The target is the biotin carboxyl carrier protein of acetyl-CoA carboxylase from Erysipelothrix.

Target sequence: MNIDDIKQLIDILETSGLESLTYKNQDFEIALQKPVTNTFIPSPSAPAVIAPVNPEPTSATNAMTSPLVGVYYSKPSPDAPEFVKVGQTVKVGDILCIIEAMKVMNEIKATQAGVVKEIYVSEGATVDFDQPLFVIE

Starting minibinder: SPHFSAARAAAEERRRRRLLREMARIAMMFAYLRAERSGEPENYEAQFEREGDVIRVYLYRRDKNGNLVPKYRIEIRLLPPPQ

Co-folded model of the target and the binder:
């Protein structure tokens, strides 16, 4: 899927009056959704997620990885404090960093609760897909 | 043969990683192009999430008061390989 295909899908969604659009091929399904009445509507096709029934008490490496290629930032702006520091307790959904990709700032949220044990990246460093960023235990 | 099973599992994992990388790139292209279409891309922010084989991007515009106004939800789900 190239840039022109994506522009066409956005143009269809923005000009048609549709609130949502689904595209599917053999490999993946894309759902685009505009907000309705100041809220996002959860995906109706989300599968039932079986929660882990066996919490791990052992010290396995729980590295959070980058979901995209971009530039790492530890602060929401140059004048603001860091999102997190080593030794800080975080909850699921807490913002840990920003990764800038294609001029869009992407907030990266904690996927698990715990203490930030280590931060592997430096301010302004380029990160790759699946590159380790944080250890949260 | 356990050797064939291990090789097939490794090939499936390489395919999965490749597709998830492509899906992340596609999701970011949607966010970028929608922000550019607005004429004020500097006021756009995204929240990027991955849950297993699902990538989600929530695109917002920051208004004059600093509030995030939702603009797009982009969800890309990896489909299982053909049976």
């Amino acid at each position: 899927m190239n840039i022109d295909d994506i522009k066409q899908l956005i143009d269809i969604l923005e000009t048609s009056g549709l609130e949502s659009l689904t595209y599917k091929n053999q490999d993946f399904e894309i759902a685009l959704q505009k907000p309705v009445t100041n809220t996002f509507i959860p995906s109706p096709s989300a599968p039932a997620v079986i929660a882990p029934v066996n919490p791990e008490p052992t010290s396995a490496t729980n590295a959070m990885t980058s979901p995209l290629v971009g530039v790492y930032y530890s602060k929401p702006s140059p004048d603001a404090p860091e999102f997190v520091k080593v030794g800080q307790t975080v909850k699921v959904g807490d913002i840990l960093c920003i990764i800038e990709a294609m001029k869009v700032m992407n907030e990266i949220k904690a996927t698990q609760a715990g203490v930030v044990k280590e931060i592997y990246v430096s301010e302004g460093a380029t990160v790759d897909f699946d590159q380790p960023l944080f250890v949260i235990e | 043969s356990p050797h064939f099973s291990a090789a097939r599992a490794a090939a499936e994992e390489r395919r999965r990683r490749r597709l998830l990388r492509e899906m992340a790139r596609i999701a970011m292209m949607f966010a970028y192009l929608r922000a550019e279409r607005s004429g004020e891309p500097e006021n756009y922010e995204a929240q990027f999430e991955r849950e297993g084989d699902v990538i989600r991007v929530y695109l917002y515009r920051r208004d004059k008061n600093g509030n995030l106004v939702p603009k797009y939800r982009i969800e890309i789900r990896l489909l299982p390989p053909p049976q």

Every structure and outcome here comes from computed predictions and their comparison, not from measurement.

## Step 1: positions 29 and 75

Problem: The binder's Met29 touches target Ile3, Ile6 and Met102, while its Glu75 forms a backbone hydrogen bond with target Ala31. Would Met29Leu with Glu75Thr be worth keeping?

Solution: Not especially; predicted binding barely changes, and the starting design remains the incumbent. Leucine loses Met102, and threonine keeps the backbone bond, which presumably needs no glutamate side chain.

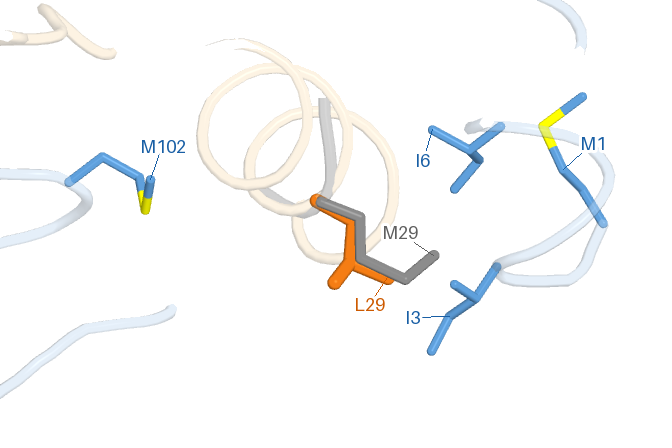
Met29Leu near target Ile3, Ile6 and Met102, with the old side chain gray, the new orange and target residues blue. These views use one predicted model apiece and draw its polar contacts as dashes; the text counts only contacts that most of the models share.

## Step 2: positions 33 and 77

Problem: Binder Leu33 rests against target Ile6 and Lys7, and binder Arg77 pairs backbones with target Glu29. Do Leu33Ile and Arg77Met compromise recognition?

Solution: No, modelled recognition is essentially unaffected, and the incumbent stays. Isoleucine adds target Ile3 and Ile10, and methionine preserves the pairing. Reduced packing against target Glu14 may offset the gain.

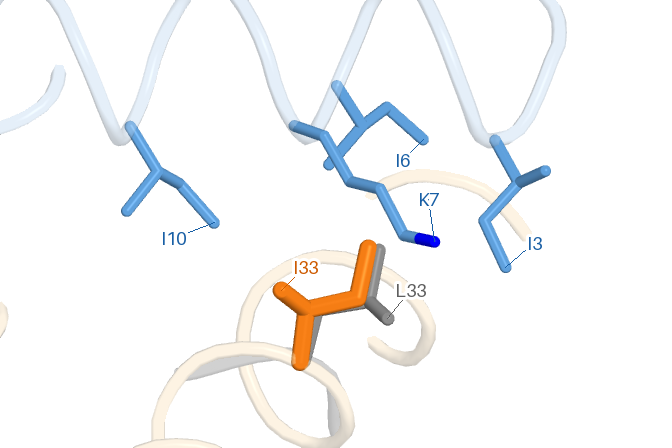
Leu33Ile among target Ile3, Ile6, Lys7 and Ile10.

## Step 3: positions 33 and 48

Problem: Binder Leu33 meets target Ile6 and Lys7, while binder Phe48 covers target Pro67 and Leu68. Should we expect Leu33Asp with Phe48Ala to leave binding intact?

Solution: No, predicted binding becomes far worse, and the pair is dropped. The binder cannot be placed reliably, so its new contacts are unknown. A charge beside nonpolar residues, the missing ring, or both could be responsible.

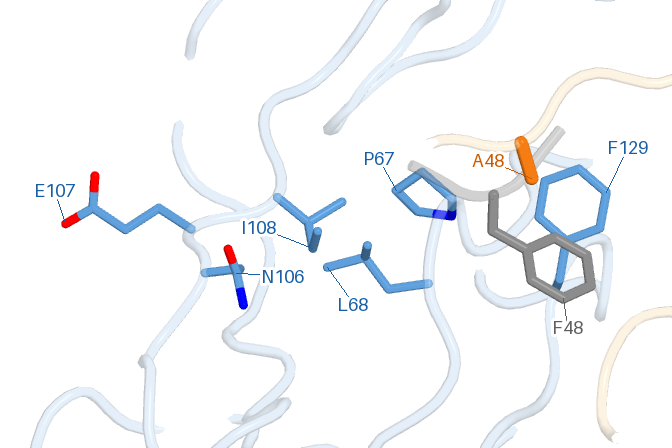
Phe48Ala near target Pro67, Leu68 and Asn106.

## Step 4: positions 30 and 31

Problem: On the binder's helix, Phe30 nestles among target Ile6, Leu9, Ile10, Ile30 and Leu32, whereas binder Ala31 has no steady partner. Would Phe30Met with Ala31Arg loosen the binder's hold?

Solution: Yes, the predicted hold weakens greatly, and the incumbent stands. Methionine retains only Ile6, arginine finds no lasting contact, and the binder shifts. Losing the ring probably underfills this hydrophobic patch, though arginine may contribute.

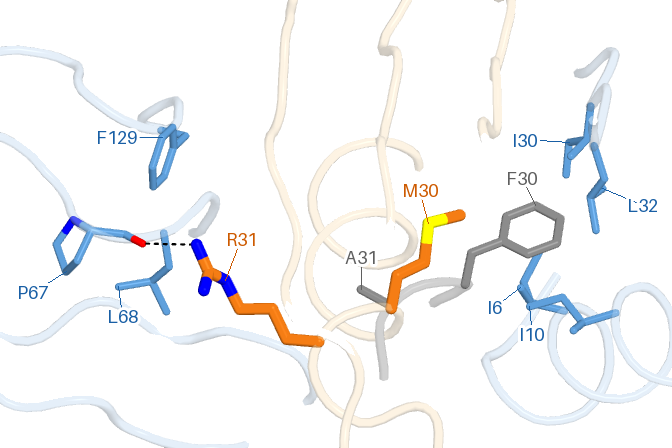
Phe30Met and Ala31Arg with target Ile6, Ile10, Ile30 and Leu32.

## Step 5: positions 45 and 74

Problem: Binder Glu45 lies near the like-charged target Glu107, and binder Ile74 touches target Leu32. What is the binding outcome of Glu45His with Ile74Trp?

Solution: A large predicted reduction, so neither is kept. No dependable arrangement of the complex emerges. Tryptophan may be too bulky for this strand position, outweighing any relief from charge repulsion.

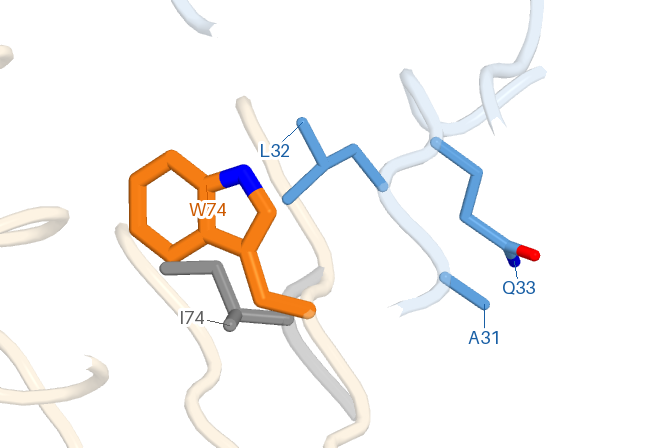
Ile74Trp beside target Ala31, Leu32 and Gln33.

## Step 6: positions 25 and 80

Problem: Arg25 on the binder's helix grazes target Met1, and Pro80 in a binder loop has no steady contact. Is Arg25Asp with Pro80Thr favourable or unfavourable?

Solution: Strongly favourable in the prediction, and this design becomes the incumbent. Aspartate only brushes target Met102, and threonine has no lasting partner, so the contacts do not explain the gain.

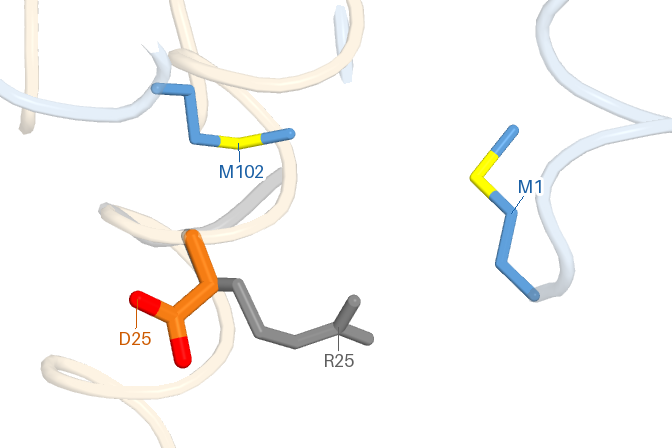
Arg25Asp with target Met1 and Met102.

## Step 7: positions 30 and 77

Problem: Binder Phe30 fills its hydrophobic patch, now including target Met1, and binder Arg77 pairs with target Glu29. Would Phe30Trp with Arg77Phe be worth adopting?

Solution: No, predicted binding declines sharply. The new phenylalanine keeps the pairing and leans on Glu29, but tryptophan loses target Met1, Leu9 and Ile30. Together with step 4, this suggests the patch prefers phenylalanine's shape, although neither step isolates it.

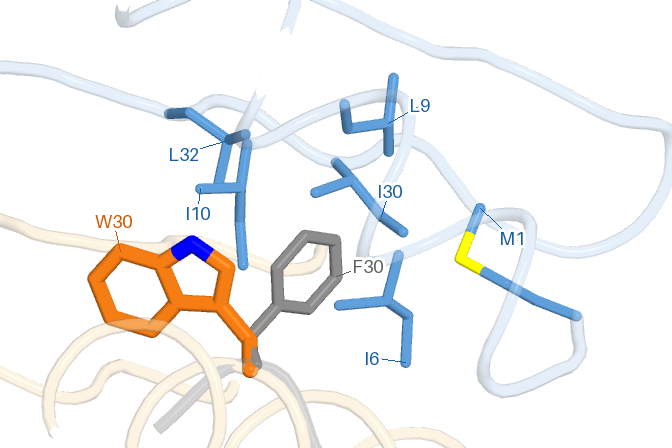
Phe30Trp among target Met1, Ile6, Leu9, Ile10, Ile30 and Leu32.

## Step 8: positions 28 and 60

Problem: Binder Met28 sits among target Leu68, Ala101, Met102, Val104 and Asn106, while binder Tyr60 skims target Phe40. Do Met28Arg and Tyr60Ile compromise recognition?

Solution: Yes, modelled recognition suffers severely, and both are discarded. The binder's placement becomes uncertain. A plausible cause is forcing arginine's charge into a mostly nonpolar pocket.

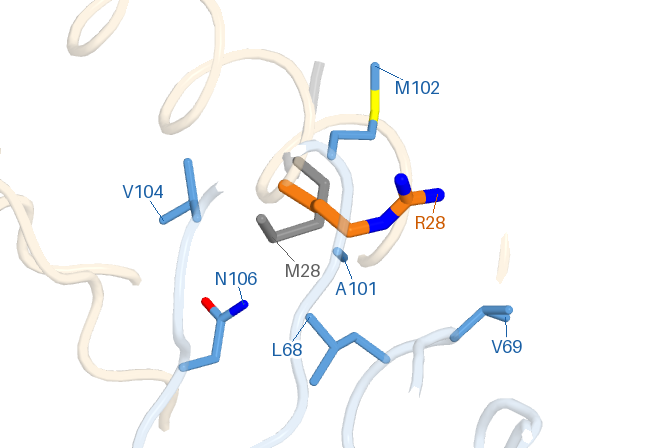
Met28Arg among target Leu68, Ala101, Met102, Val104 and Asn106.

## Step 9: positions 37 and 77

Problem: Binder Arg37 forms a salt bridge with target Asp11 and touches target Glu14; binder Arg77 pairs with target Glu29. Should Arg37Leu with Arg77Asn leave binding intact, or change it?

Solution: Change it, much for the worse by prediction, so the incumbent remains. Asparagine keeps the backbone bond, while leucine merely grazes target Ile10. The lost salt bridge is a likely contributor.

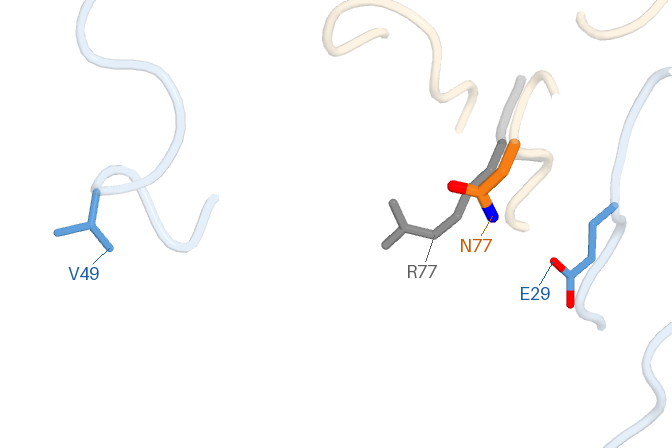
Arg77Asn with target Glu29 and Val49.

## Step 10: positions 34 and 72

Problem: The binder's Arg34 and Tyr72 both touch target Ile10 and engage target Glu14, by salt bridge and hydrogen bond respectively. The tyrosine also meets target Leu13 and Lys34. Would Arg34Leu with Tyr72Leu compromise the hold?

Solution: Unlikely; the hold is predicted to tighten, and both join the incumbent. Binder Leu34 scarcely reaches the target, and binder Leu72 settles against target Leu32. The binder's Leu33 and Arg37 gain target Ile10, and Arg37 now bridges to Glu14, so the benefit may come through these neighbours.

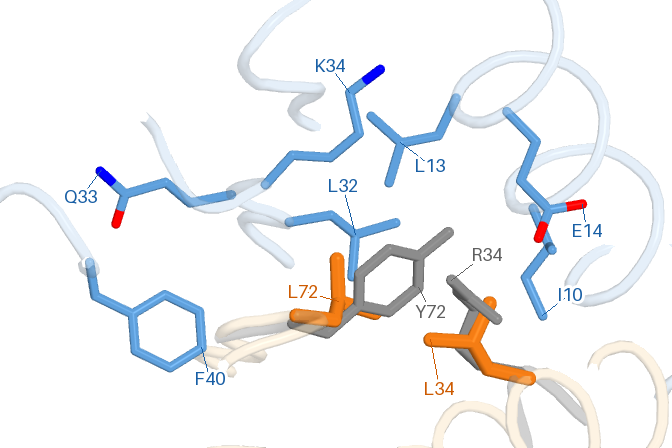
Tyr72Leu and Arg34Leu near target Ile10, Leu13, Glu14 and Leu32.

## Step 11: positions 70 and 77

Problem: Binder Pro70 lies against the target loop residues Pro35, Asn38, Thr39 and Phe40; binder Arg77 pairs with target Glu29. What is the outcome of Pro70Ala with Arg77Ser?

Solution: A large reduction in computed binding, and neither is retained. Alanine trades packing against Asn38 for a backbone bond to it, and serine maintains the pairing. These small differences explain little, though proline's rigidity may matter.

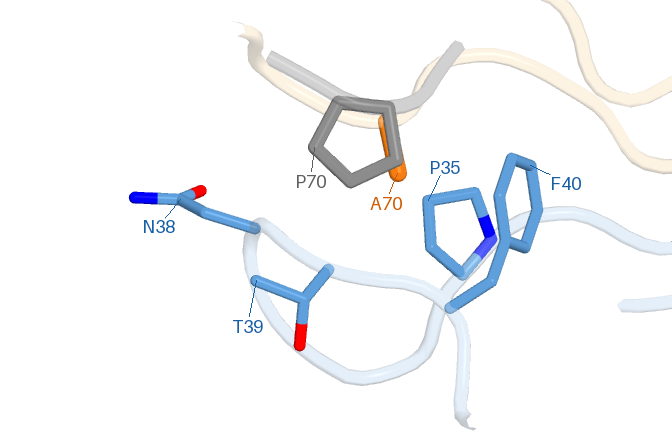
Pro70Ala beside target Pro35, Asn38, Thr39 and Phe40.

## Step 12: positions 21 and 49

Problem: Binder Arg21 bridges to target Asp128 and rests on target Phe129, while binder Glu49 bridges to target Lys109. Is Arg21His with Glu49Asp favourable or unfavourable?

Solution: Unfavourable for predicted binding, so the incumbent holds. Histidine touches target Val69 and Phe129, but both salt bridges disappear. The shorter side chains probably cannot reach their partners, and histidine is mostly uncharged.

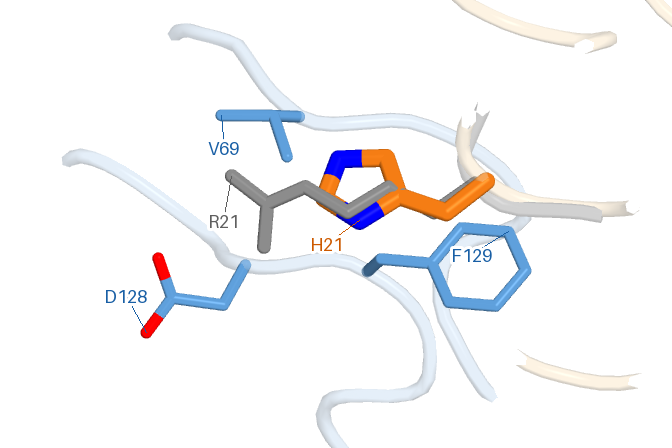
Arg21His near target Val69, Asp128 and Phe129.

## Step 13: positions 44 and 70

Problem: Binder Tyr44 has no steady partner, and binder Pro70 lines the target loop between Pro35 and Phe40. Would Tyr44His with Pro70Ile be worth keeping?

Solution: No, modelled binding falls steeply. Isoleucine retains only Pro35, and contacts gained elsewhere apparently fail to compensate. As in step 11, proline's ring may suit this site, though the accompanying substitution could share the blame.

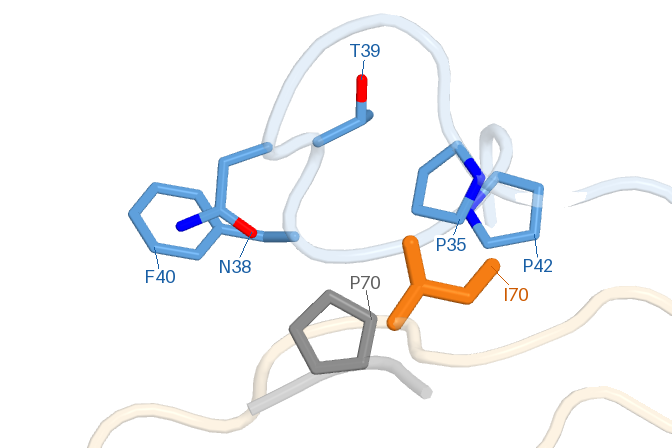
Pro70Ile beside target Pro35, Asn38, Thr39 and Phe40.

## Step 14: positions 33 and 75

Problem: Binder Leu33 now touches target Ile3, Ile6, Lys7 and Ile10, and binder Glu75 pairs backbones with target Ala31. Do Leu33Val and Glu75Phe compromise recognition?

Solution: No, predicted recognition improves, and both enter the incumbent. Valine keeps the same partners, while phenylalanine preserves the pairing and reaches target Pro47 and Ala48. That added nonpolar contact may help, as may a new hydrogen bond from binder Arg73 to target Gln33.

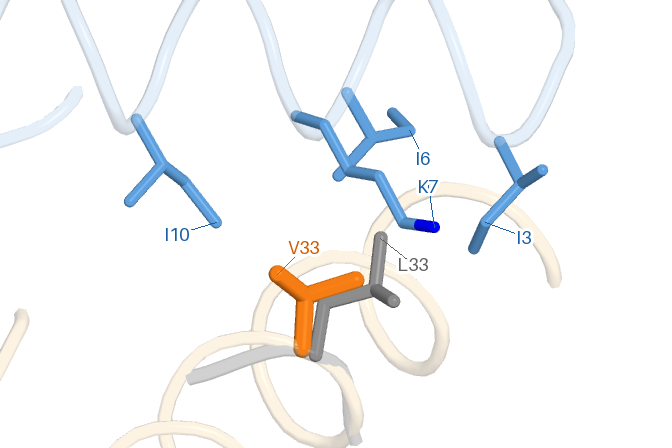
Leu33Val among target Ile3, Ile6, Lys7 and Ile10.

## Step 15: positions 48 and 75

Problem: Binder Phe48 contacts target Pro67, Leu68 and Asn106 and pairs backbones with target Glu107; binder Phe75 covers target Pro47 and Ala48. Should we expect Phe48Ile with Phe75Arg to change binding?

Solution: Yes, for the worse in the prediction, and the incumbent stays. Isoleucine keeps the packing but loses the backbone bond. Arginine exchanges Pro47 and Ala48 for side-chain contact with target Ala31 and a salt bridge to target Glu29, seemingly too little to replace the rings.

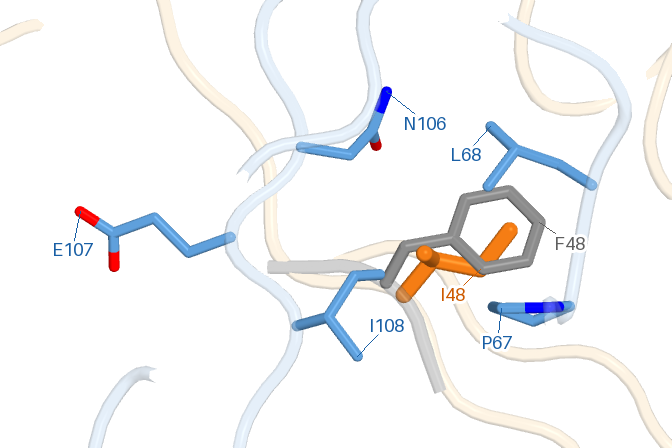
Phe48Ile near target Pro67, Leu68, Asn106 and Glu107.

## Step 16: positions 44 and 71

Problem: Binder Tyr44 now brushes target Met105, and binder Lys71 lightly meets target Lys34, Pro35 and Phe40. Would Tyr44Gln with Lys71Arg weaken the hold?

Solution: Yes, a weaker hold is expected, so both are dropped. Glutamine has no steady partner, and arginine skims Lys34 and Pro35. Such marginal contacts offer no clear explanation.

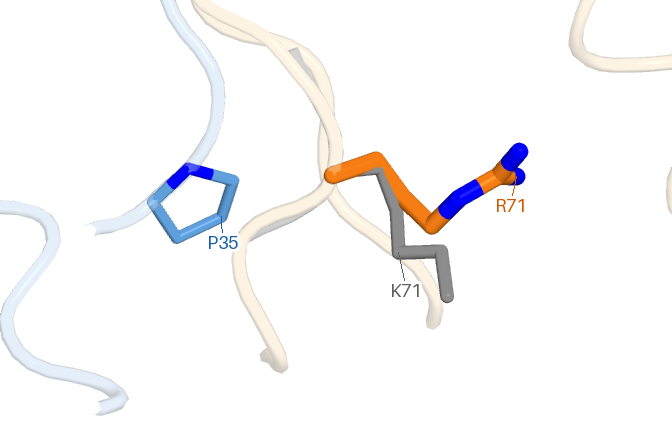
Lys71Arg beside target Pro35.

## Step 17: positions 52 and 73

Problem: Binder Gly52 grazes target Glu56, while binder Arg73 hydrogen-bonds to target Gln33 and lies against target Phe40. What does Gly52Asn with Arg73Trp do to binding?

Solution: No meaningful shift is predicted, and the incumbent remains. Asparagine stays peripheral. Tryptophan keeps the backbone bond to Gln33 and gains target Pro35, Pro42 and Pro44, perhaps balancing the loss of Phe40 and the additional hydrogen bond to Gln33.

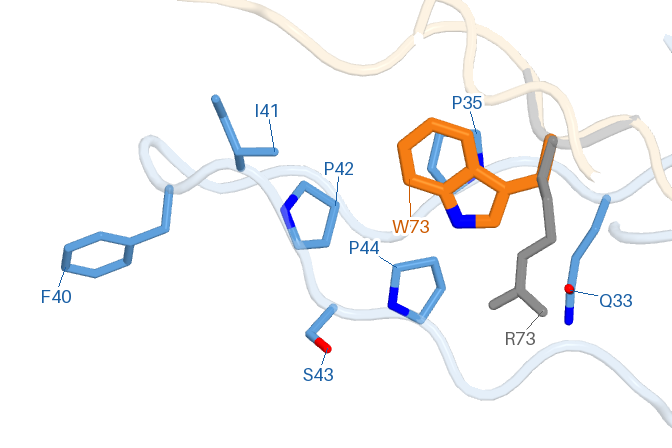
Arg73Trp with target Gln33, Pro35, Phe40, Pro42 and Pro44.

## What the target wants

The best design overall comes from step 14. It carries Arg25Asp, Leu33Val, Arg34Leu, Tyr72Leu, Glu75Phe and Pro80Thr, and is predicted to bind far better than the start.

Final sequence: SPHFSAARAAAEERRRRRLLREMADIAMMFAYVLAERSGEPENYEAQFEREGDVIRVYLYRRDKNGNLVPKLRIFIRLLTPPQ

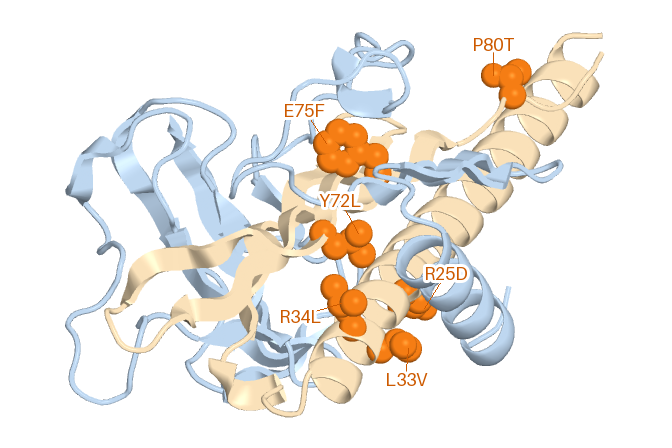
The final complex, with the target pale blue, the binder pale orange and side chains that differ from the start as orange spheres.

Because substitutions come in pairs, preferences at single positions are inferences. On the binder's helix, the predictions favour fitted nonpolar side chains: Met28 in the pocket around target Leu68 and Val104, and Phe30 plus an aliphatic residue at 33 against target Ile6 and Ile10. They also favour binder Arg21 and Arg37, long enough to reach the target's acidic residues.

Along the binder's strands, they favour backbone pairing with the target, supported by Phe48, Pro70, Ile74 and Phe75. The binder's Leu34 with Leu72 is favoured as a pair, as is Asp25 with Thr80, whose large benefit remains unexplained.

The predictions argue against charge at binder positions 28 and 33, tryptophan at 30 or 74, replacing Pro70, and giving up the salt bridges at 21, 37 and 49.